A nanobody against a predicted DNA modification methylase

The surface this nanobody covered was a largely hydrophobic helical face, with neighbouring strand and loop residues, on a predicted DNA modification methylase from Gammaproteobacteria. Nothing was measured at the bench: all structures and outcomes came from computational prediction.

Target sequence: MPPYADLEVYSNNPNDLSNMDYDNFKKAYFEIIKKSCDMLKDNRFACFVVGEVRDKKGNYYNFVGDTIQAFLEAGLSYYNEMILVNVCGTMPMRAATPFKGSRKIGKVHQNVLVFVKGNPKIAAEYCGDVDVYIPNEDN

Starting nanobody: DVQLQASGGGSVQAGGSLRLSCVASQNLFSFMILGWYRQVPGSQRERVALIFGGVTIYAGSVEGRFTISRDNAKNSIYLQMNNLKPEDSAVYYCRAMSPLSYWGQGTQVTVSS

Numbering is sequential along each chain and follows no antibody scheme. In the starting model, the binder's CDR1 and CDR2 lay along the target helix bearing Phe25, Tyr29 and Ile32, while its framework Arg47 formed a salt bridge with target Glu31. Each mutant was made from the best design so far, called the template.

The first mutant put threonine in place of Val55, a CDR2 residue resting against target Lys35 and Ser36. It was predicted to bind about as well as the template and was not kept. In a shifted pose, threonine met target Ile32 and Lys35 and hydrogen-bonded to Ser36, while binder Leu50 left Ile32. Threonine has nearly valine's shape, and its hydroxyl seemingly brought no net gain.

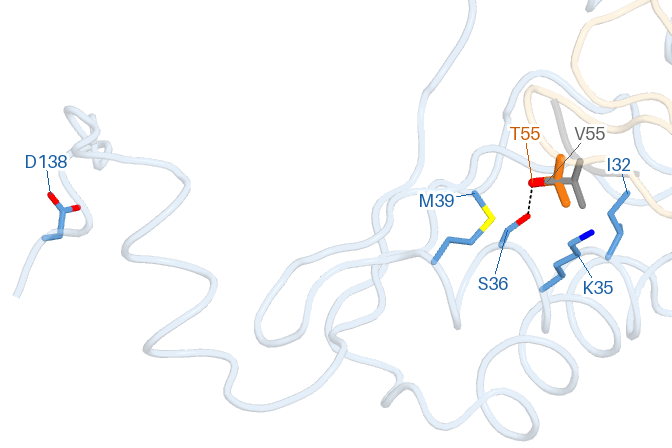
Threonine in place of Val55 near target Ile32, Lys35 and Ser36, with the old side chain gray, the new one orange and target residues blue. Here and below, any dashes link polar atoms that lie close in one sampled model; the description keeps to bonds found in a majority of the models.

Next came serine in place of Phe29 in CDR1 and asparagine in place of Gly53 in CDR2, where neither original residue consistently touched the target. The computed verdict was beneficial, and this became the template. The new side chains made no lasting contacts either, but the binder resettled, bringing its Met32 against target Tyr29, Phe48 and Phe63 and drawing its Leu50 away from Ile32. That added hydrophobic burial may explain the gain, though neither replacement can be credited alone.

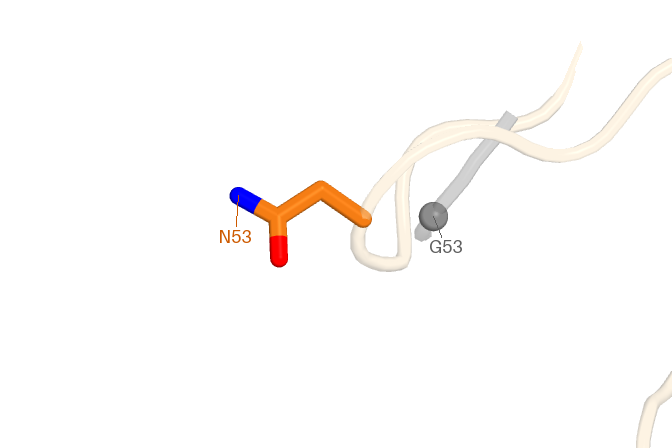
Asparagine in place of Gly53, with no target residue close enough to be drawn.

In CDR3, serine in place of Pro99 was combined with arginine in place of Ser101. The proline nestled among target Tyr22, Phe25, Val53 and Phe63, and Ser101 grazed Asp21. All told, predicted binding was far weaker. The mutant could not be placed reliably, so its contacts are unknown. Removing a rigid, nonpolar ring from an aromatic pocket is a plausible cause, but the bulky arginine may have contributed.

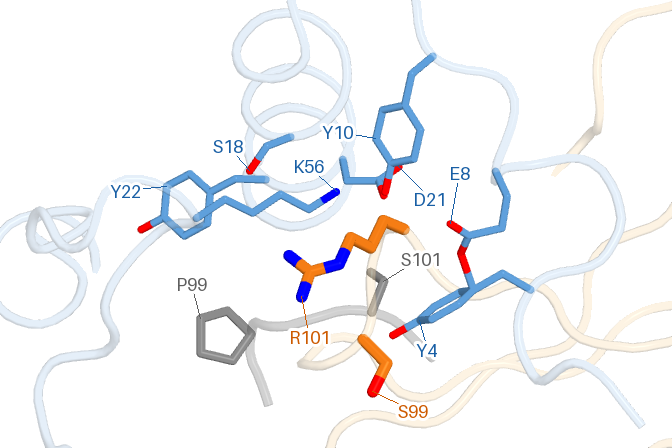
Serine in place of Pro99 and arginine in place of Ser101, laid onto the earlier pose near target Asp21 and Tyr22.

Threonine was then tried in place of Leu100, which leaned from CDR3 onto target Val53 and Tyr61. Here the prediction was essentially unchanged binding, and the template stayed. The shorter side chain held neither contact, suggesting that they were worth little.

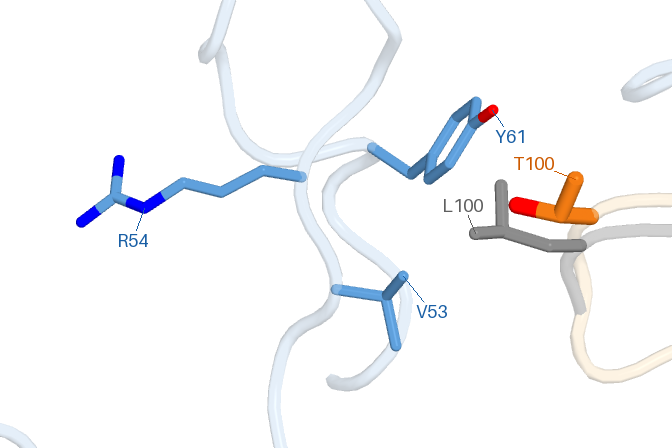
Threonine in place of Leu100 near target Val53, Arg54 and Tyr61.

Leucine in place of Ser101 enlarged the binder residue that skimmed target Asp21. This sequence bound more loosely in the model. Leucine reached target Phe25, but the binder moved: its Ile33 took over from Leu50 against target Ala28, and its Arg95 lost a hydrogen bond to Asn24. The extra bulk probably cost more in overall fit than the new contact returned.

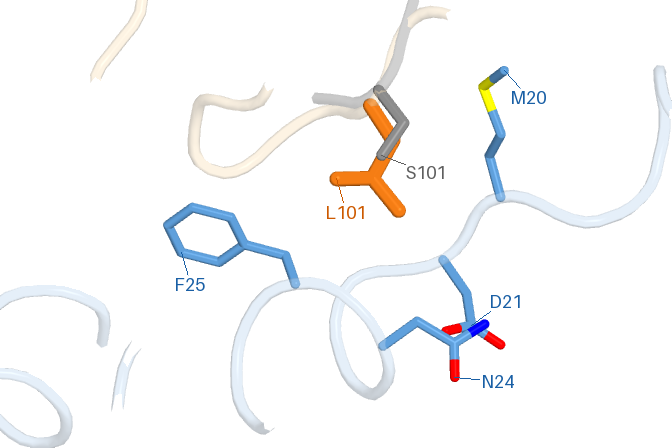
Leucine in place of Ser101 near target Asp21, Asn24 and Phe25, with the old binder laid onto the new pose.

Phenylalanine in place of Tyr102 removed a hydroxyl from a CDR3 residue with no persistent target contact. Against the template, the mutant was predicted to be an equally good binder and was set aside. The pose moved, but the ring still found no partner, and the hydroxyl appeared dispensable.

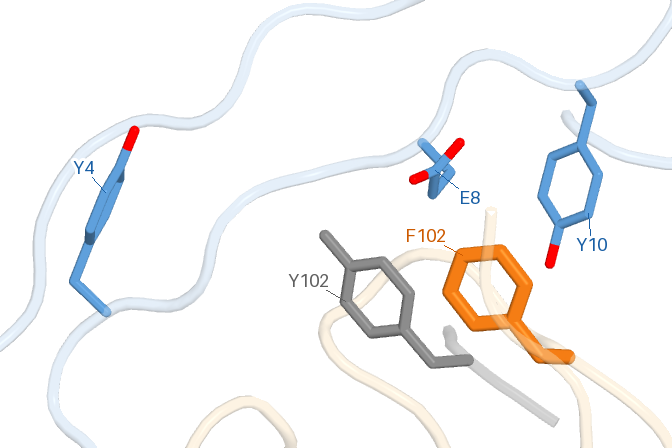
Phenylalanine in place of Tyr102 near target Tyr4, Glu8 and Tyr10.

Another mutant paired alanine in place of Leu50, the CDR2 residue covering target Ala28, with tyrosine in place of Leu100, beside target Val53 and Tyr61. The model judged it severely detrimental and gave no trustworthy arrangement of the complex. Alanine may have left a gap over the helix, or tyrosine may have crowded the target's loops; the pair cannot distinguish these.

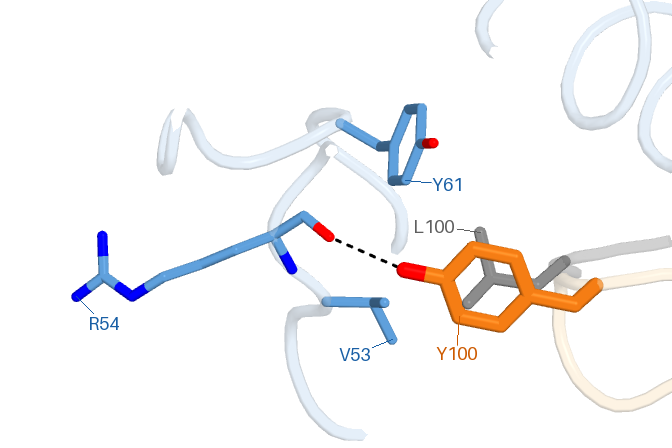
Tyrosine in place of Leu100 near target Val53, Arg54 and Tyr61.

Methionine went in place of Phe52, which reached from CDR2 to target Ile32 and Phe48. On balance, this mutant was expected to bind more strongly, and it became the template. Methionine kept both contacts and added target Tyr29, while the adjusted pose settled binder Ser101 against Asp21. A flexible hydrophobic chain probably fitted between helix and strand better than a rigid ring.

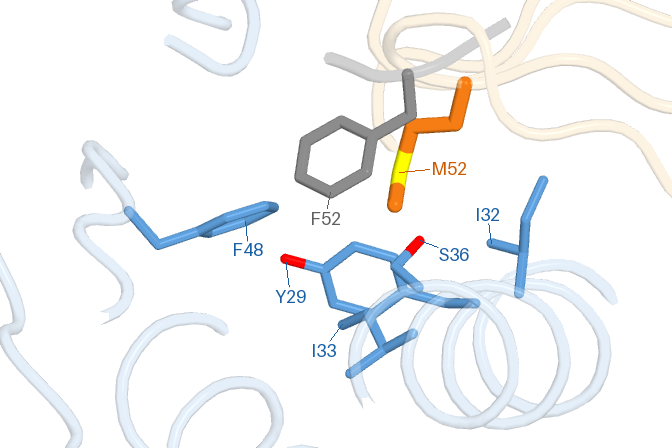
Methionine in place of Phe52 among target Tyr29, Ile32 and Phe48.

Aspartate in place of Tyr102 put a charge at a binder position still without a regular partner. The result was poorer predicted binding. Aspartate made no stable contact, and as the binder moved, its Arg95 and Ser101 parted from target Asn24 and Asp21. Repulsion from the target's nearby acidic residues, or loss of the ring's support for CDR3, could be responsible.

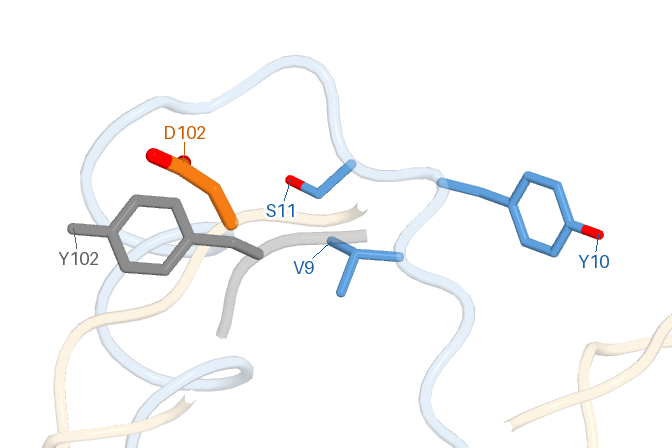
Aspartate in place of Tyr102 near target Val9, Tyr10 and Ser11.

Proline in place of Ser29 came together with glutamate in place of Tyr102, both at binder positions lacking firm target contacts. The sequence was modelled as binding less tightly. Neither newcomer engaged the target. Binder Phe31 and Ile33 gained target Phe48 and Ile32 respectively, but Met32 lost all three aromatic partners. Proline may have reshaped CDR1, although the aspartate result makes glutamate suspect too.

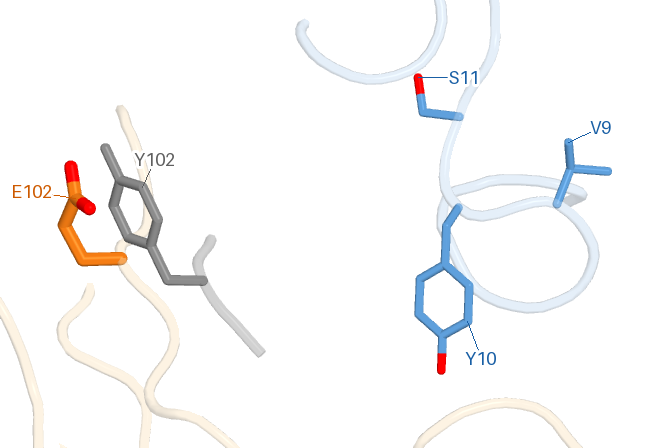
Glutamate in place of Tyr102 near target Val9, Tyr10 and Ser11.

Within CDR3, valine in place of Ser98, which had no settled contact, accompanied methionine in place of Leu100, which now touched target Tyr61. The mutant was predicted to be as good a binder as the template, which was retained. Neither side chain held onto the target, and binder Ser101 slipped off Asp21, so these peripheral contacts evidently mattered little.

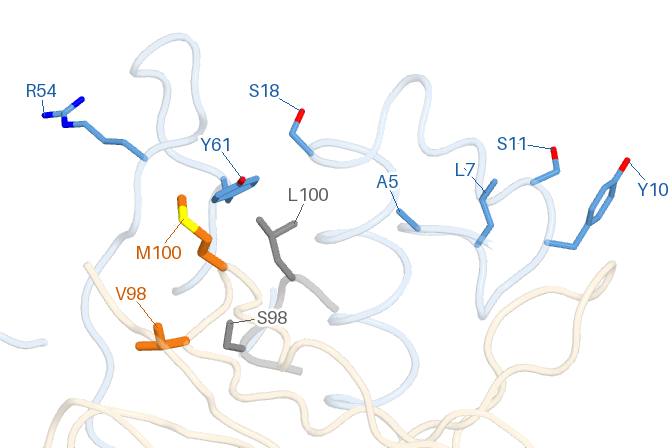
Valine in place of Ser98 and methionine in place of Leu100, with target Tyr10, Arg54 and Tyr61 among the residues drawn.

Leucine in place of Pro99, the binder's occupant of the aromatic pocket, was joined by histidine in place of the unengaged Tyr102. The computed effect was strongly detrimental. Yet leucine kept all of proline's partners and added target Tyr61. Binder Met32 also gained Phe25, and Leu100 displaced Ser101 at target Asp21, while histidine found no partner. These contacts do not explain the loss. Proline's constraint on the backbone may matter, though histidine cannot be excluded.

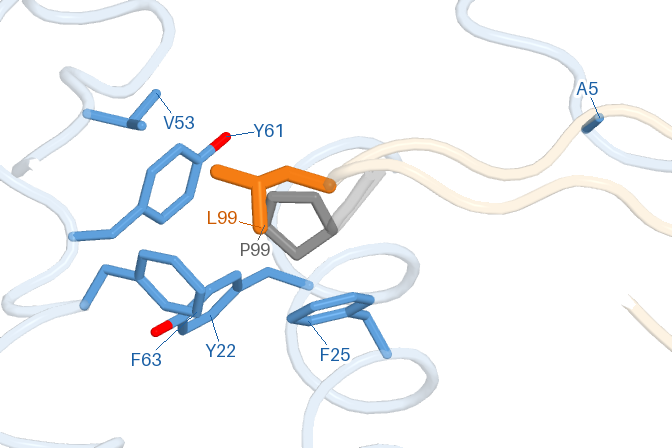
Leucine in place of Pro99 among target Tyr22, Phe25, Val53, Tyr61 and Phe63.

Tyrosine in place of Ile51, a CDR2 residue that brushed target Ile32, was tested with tryptophan in place of the uncontacted Tyr102. Overall, predicted binding was no different, and neither was kept. Despite a change of pose, tyrosine still only brushed Ile32 and tryptophan just reached target Leu7. Both positions seemed to have room for large rings without profiting from them.

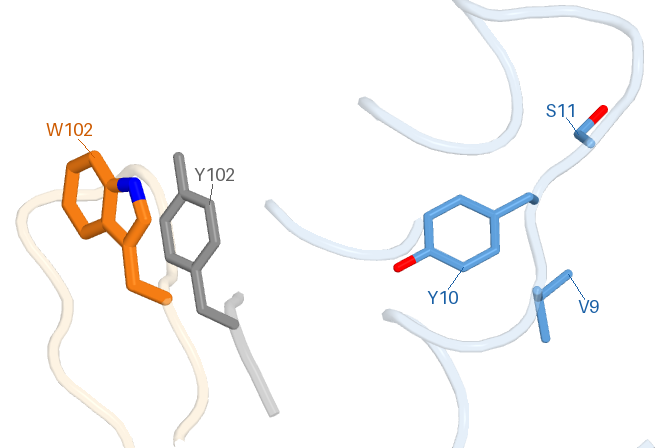
Tryptophan in place of Tyr102 near target Val9, Tyr10 and Ser11.

Leucine in place of Ile51, at the fringe of target Ile32, was combined with lysine in place of Arg95, the CDR3 residue hydrogen-bonded to target Asn24. This time the model indicated better binding, and the mutant became the template. Leucine remained marginal, lysine made no lasting contact, and the binder repositioned. The contacts leave the gain unexplained and neither replacement was isolated, but the hydrogen bond was apparently expendable.

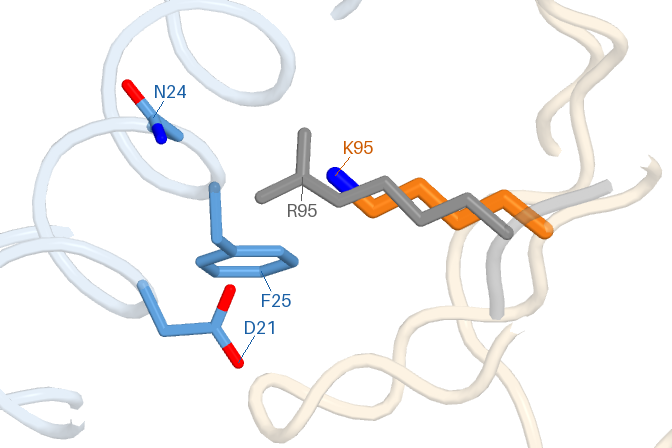
Lysine in place of Arg95 near target Asp21, Asn24 and Phe25.

Tryptophan in place of Leu50, over target Ala28, was paired with asparagine in place of Ser101, at the edge of target Asp21. The sequence was predicted to bind more loosely. Tryptophan extended to target Glu31, asparagine lay against Asp21 and hydrogen-bonded to its backbone, and binder Ile57 gained Lys35. The added contacts do not account for the decline; either larger side chain may have pushed the binder into a less favorable position.

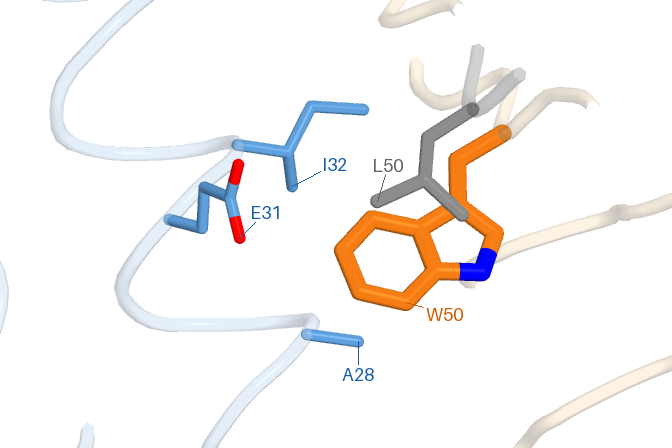
Tryptophan in place of Leu50 near target Ala28, Glu31 and Ile32.

The best design therefore carried Ser29, Leu51, Met52, Asn53 and Lys95. It was predicted to bind far better than the starting nanobody, with moderate confidence in the modelled interface.

Final nanobody: DVQLQASGGGSVQAGGSLRLSCVASQNLSSFMILGWYRQVPGSQRERVALLMNGVTIYAGSVEGRFTISRDNAKNSIYLQMNNLKPEDSAVYYCKAMSPLSYWGQGTQVTVSS

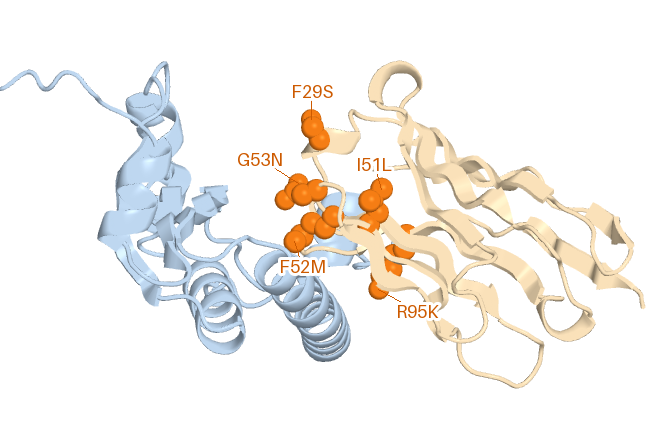
The final complex, with the target pale blue, the binder pale orange and side chains that differ from the start as orange spheres.

For this target, the predictions favor close hydrophobic coverage of the helix and adjoining aromatics. That means binder Pro99 among target Tyr22, Phe25, Val53 and Phe63, binder Met32 against Tyr29, Phe48 and Phe63, and a flexible Met52 against Tyr29 and Ile32. Binder Ile33, Leu50, Val55, Ile57 and Met97 completed the nonpolar surface, with threonine tolerated at 55. The binder's Arg47 salt bridge to Glu31 and Thr56 backbone hydrogen bond to Lys35 persisted, though neither was tested.

The predictions also favor a small residue at binder position 101 and a tyrosine-like ring at 102, while Leu100 could give way to threonine or methionine. They argue against acids at 102 and, on the evidence of paired replacements only, against replacing Pro99 or greatly resizing Leu50. Extra contacts alone were a poor guide to better predicted binding.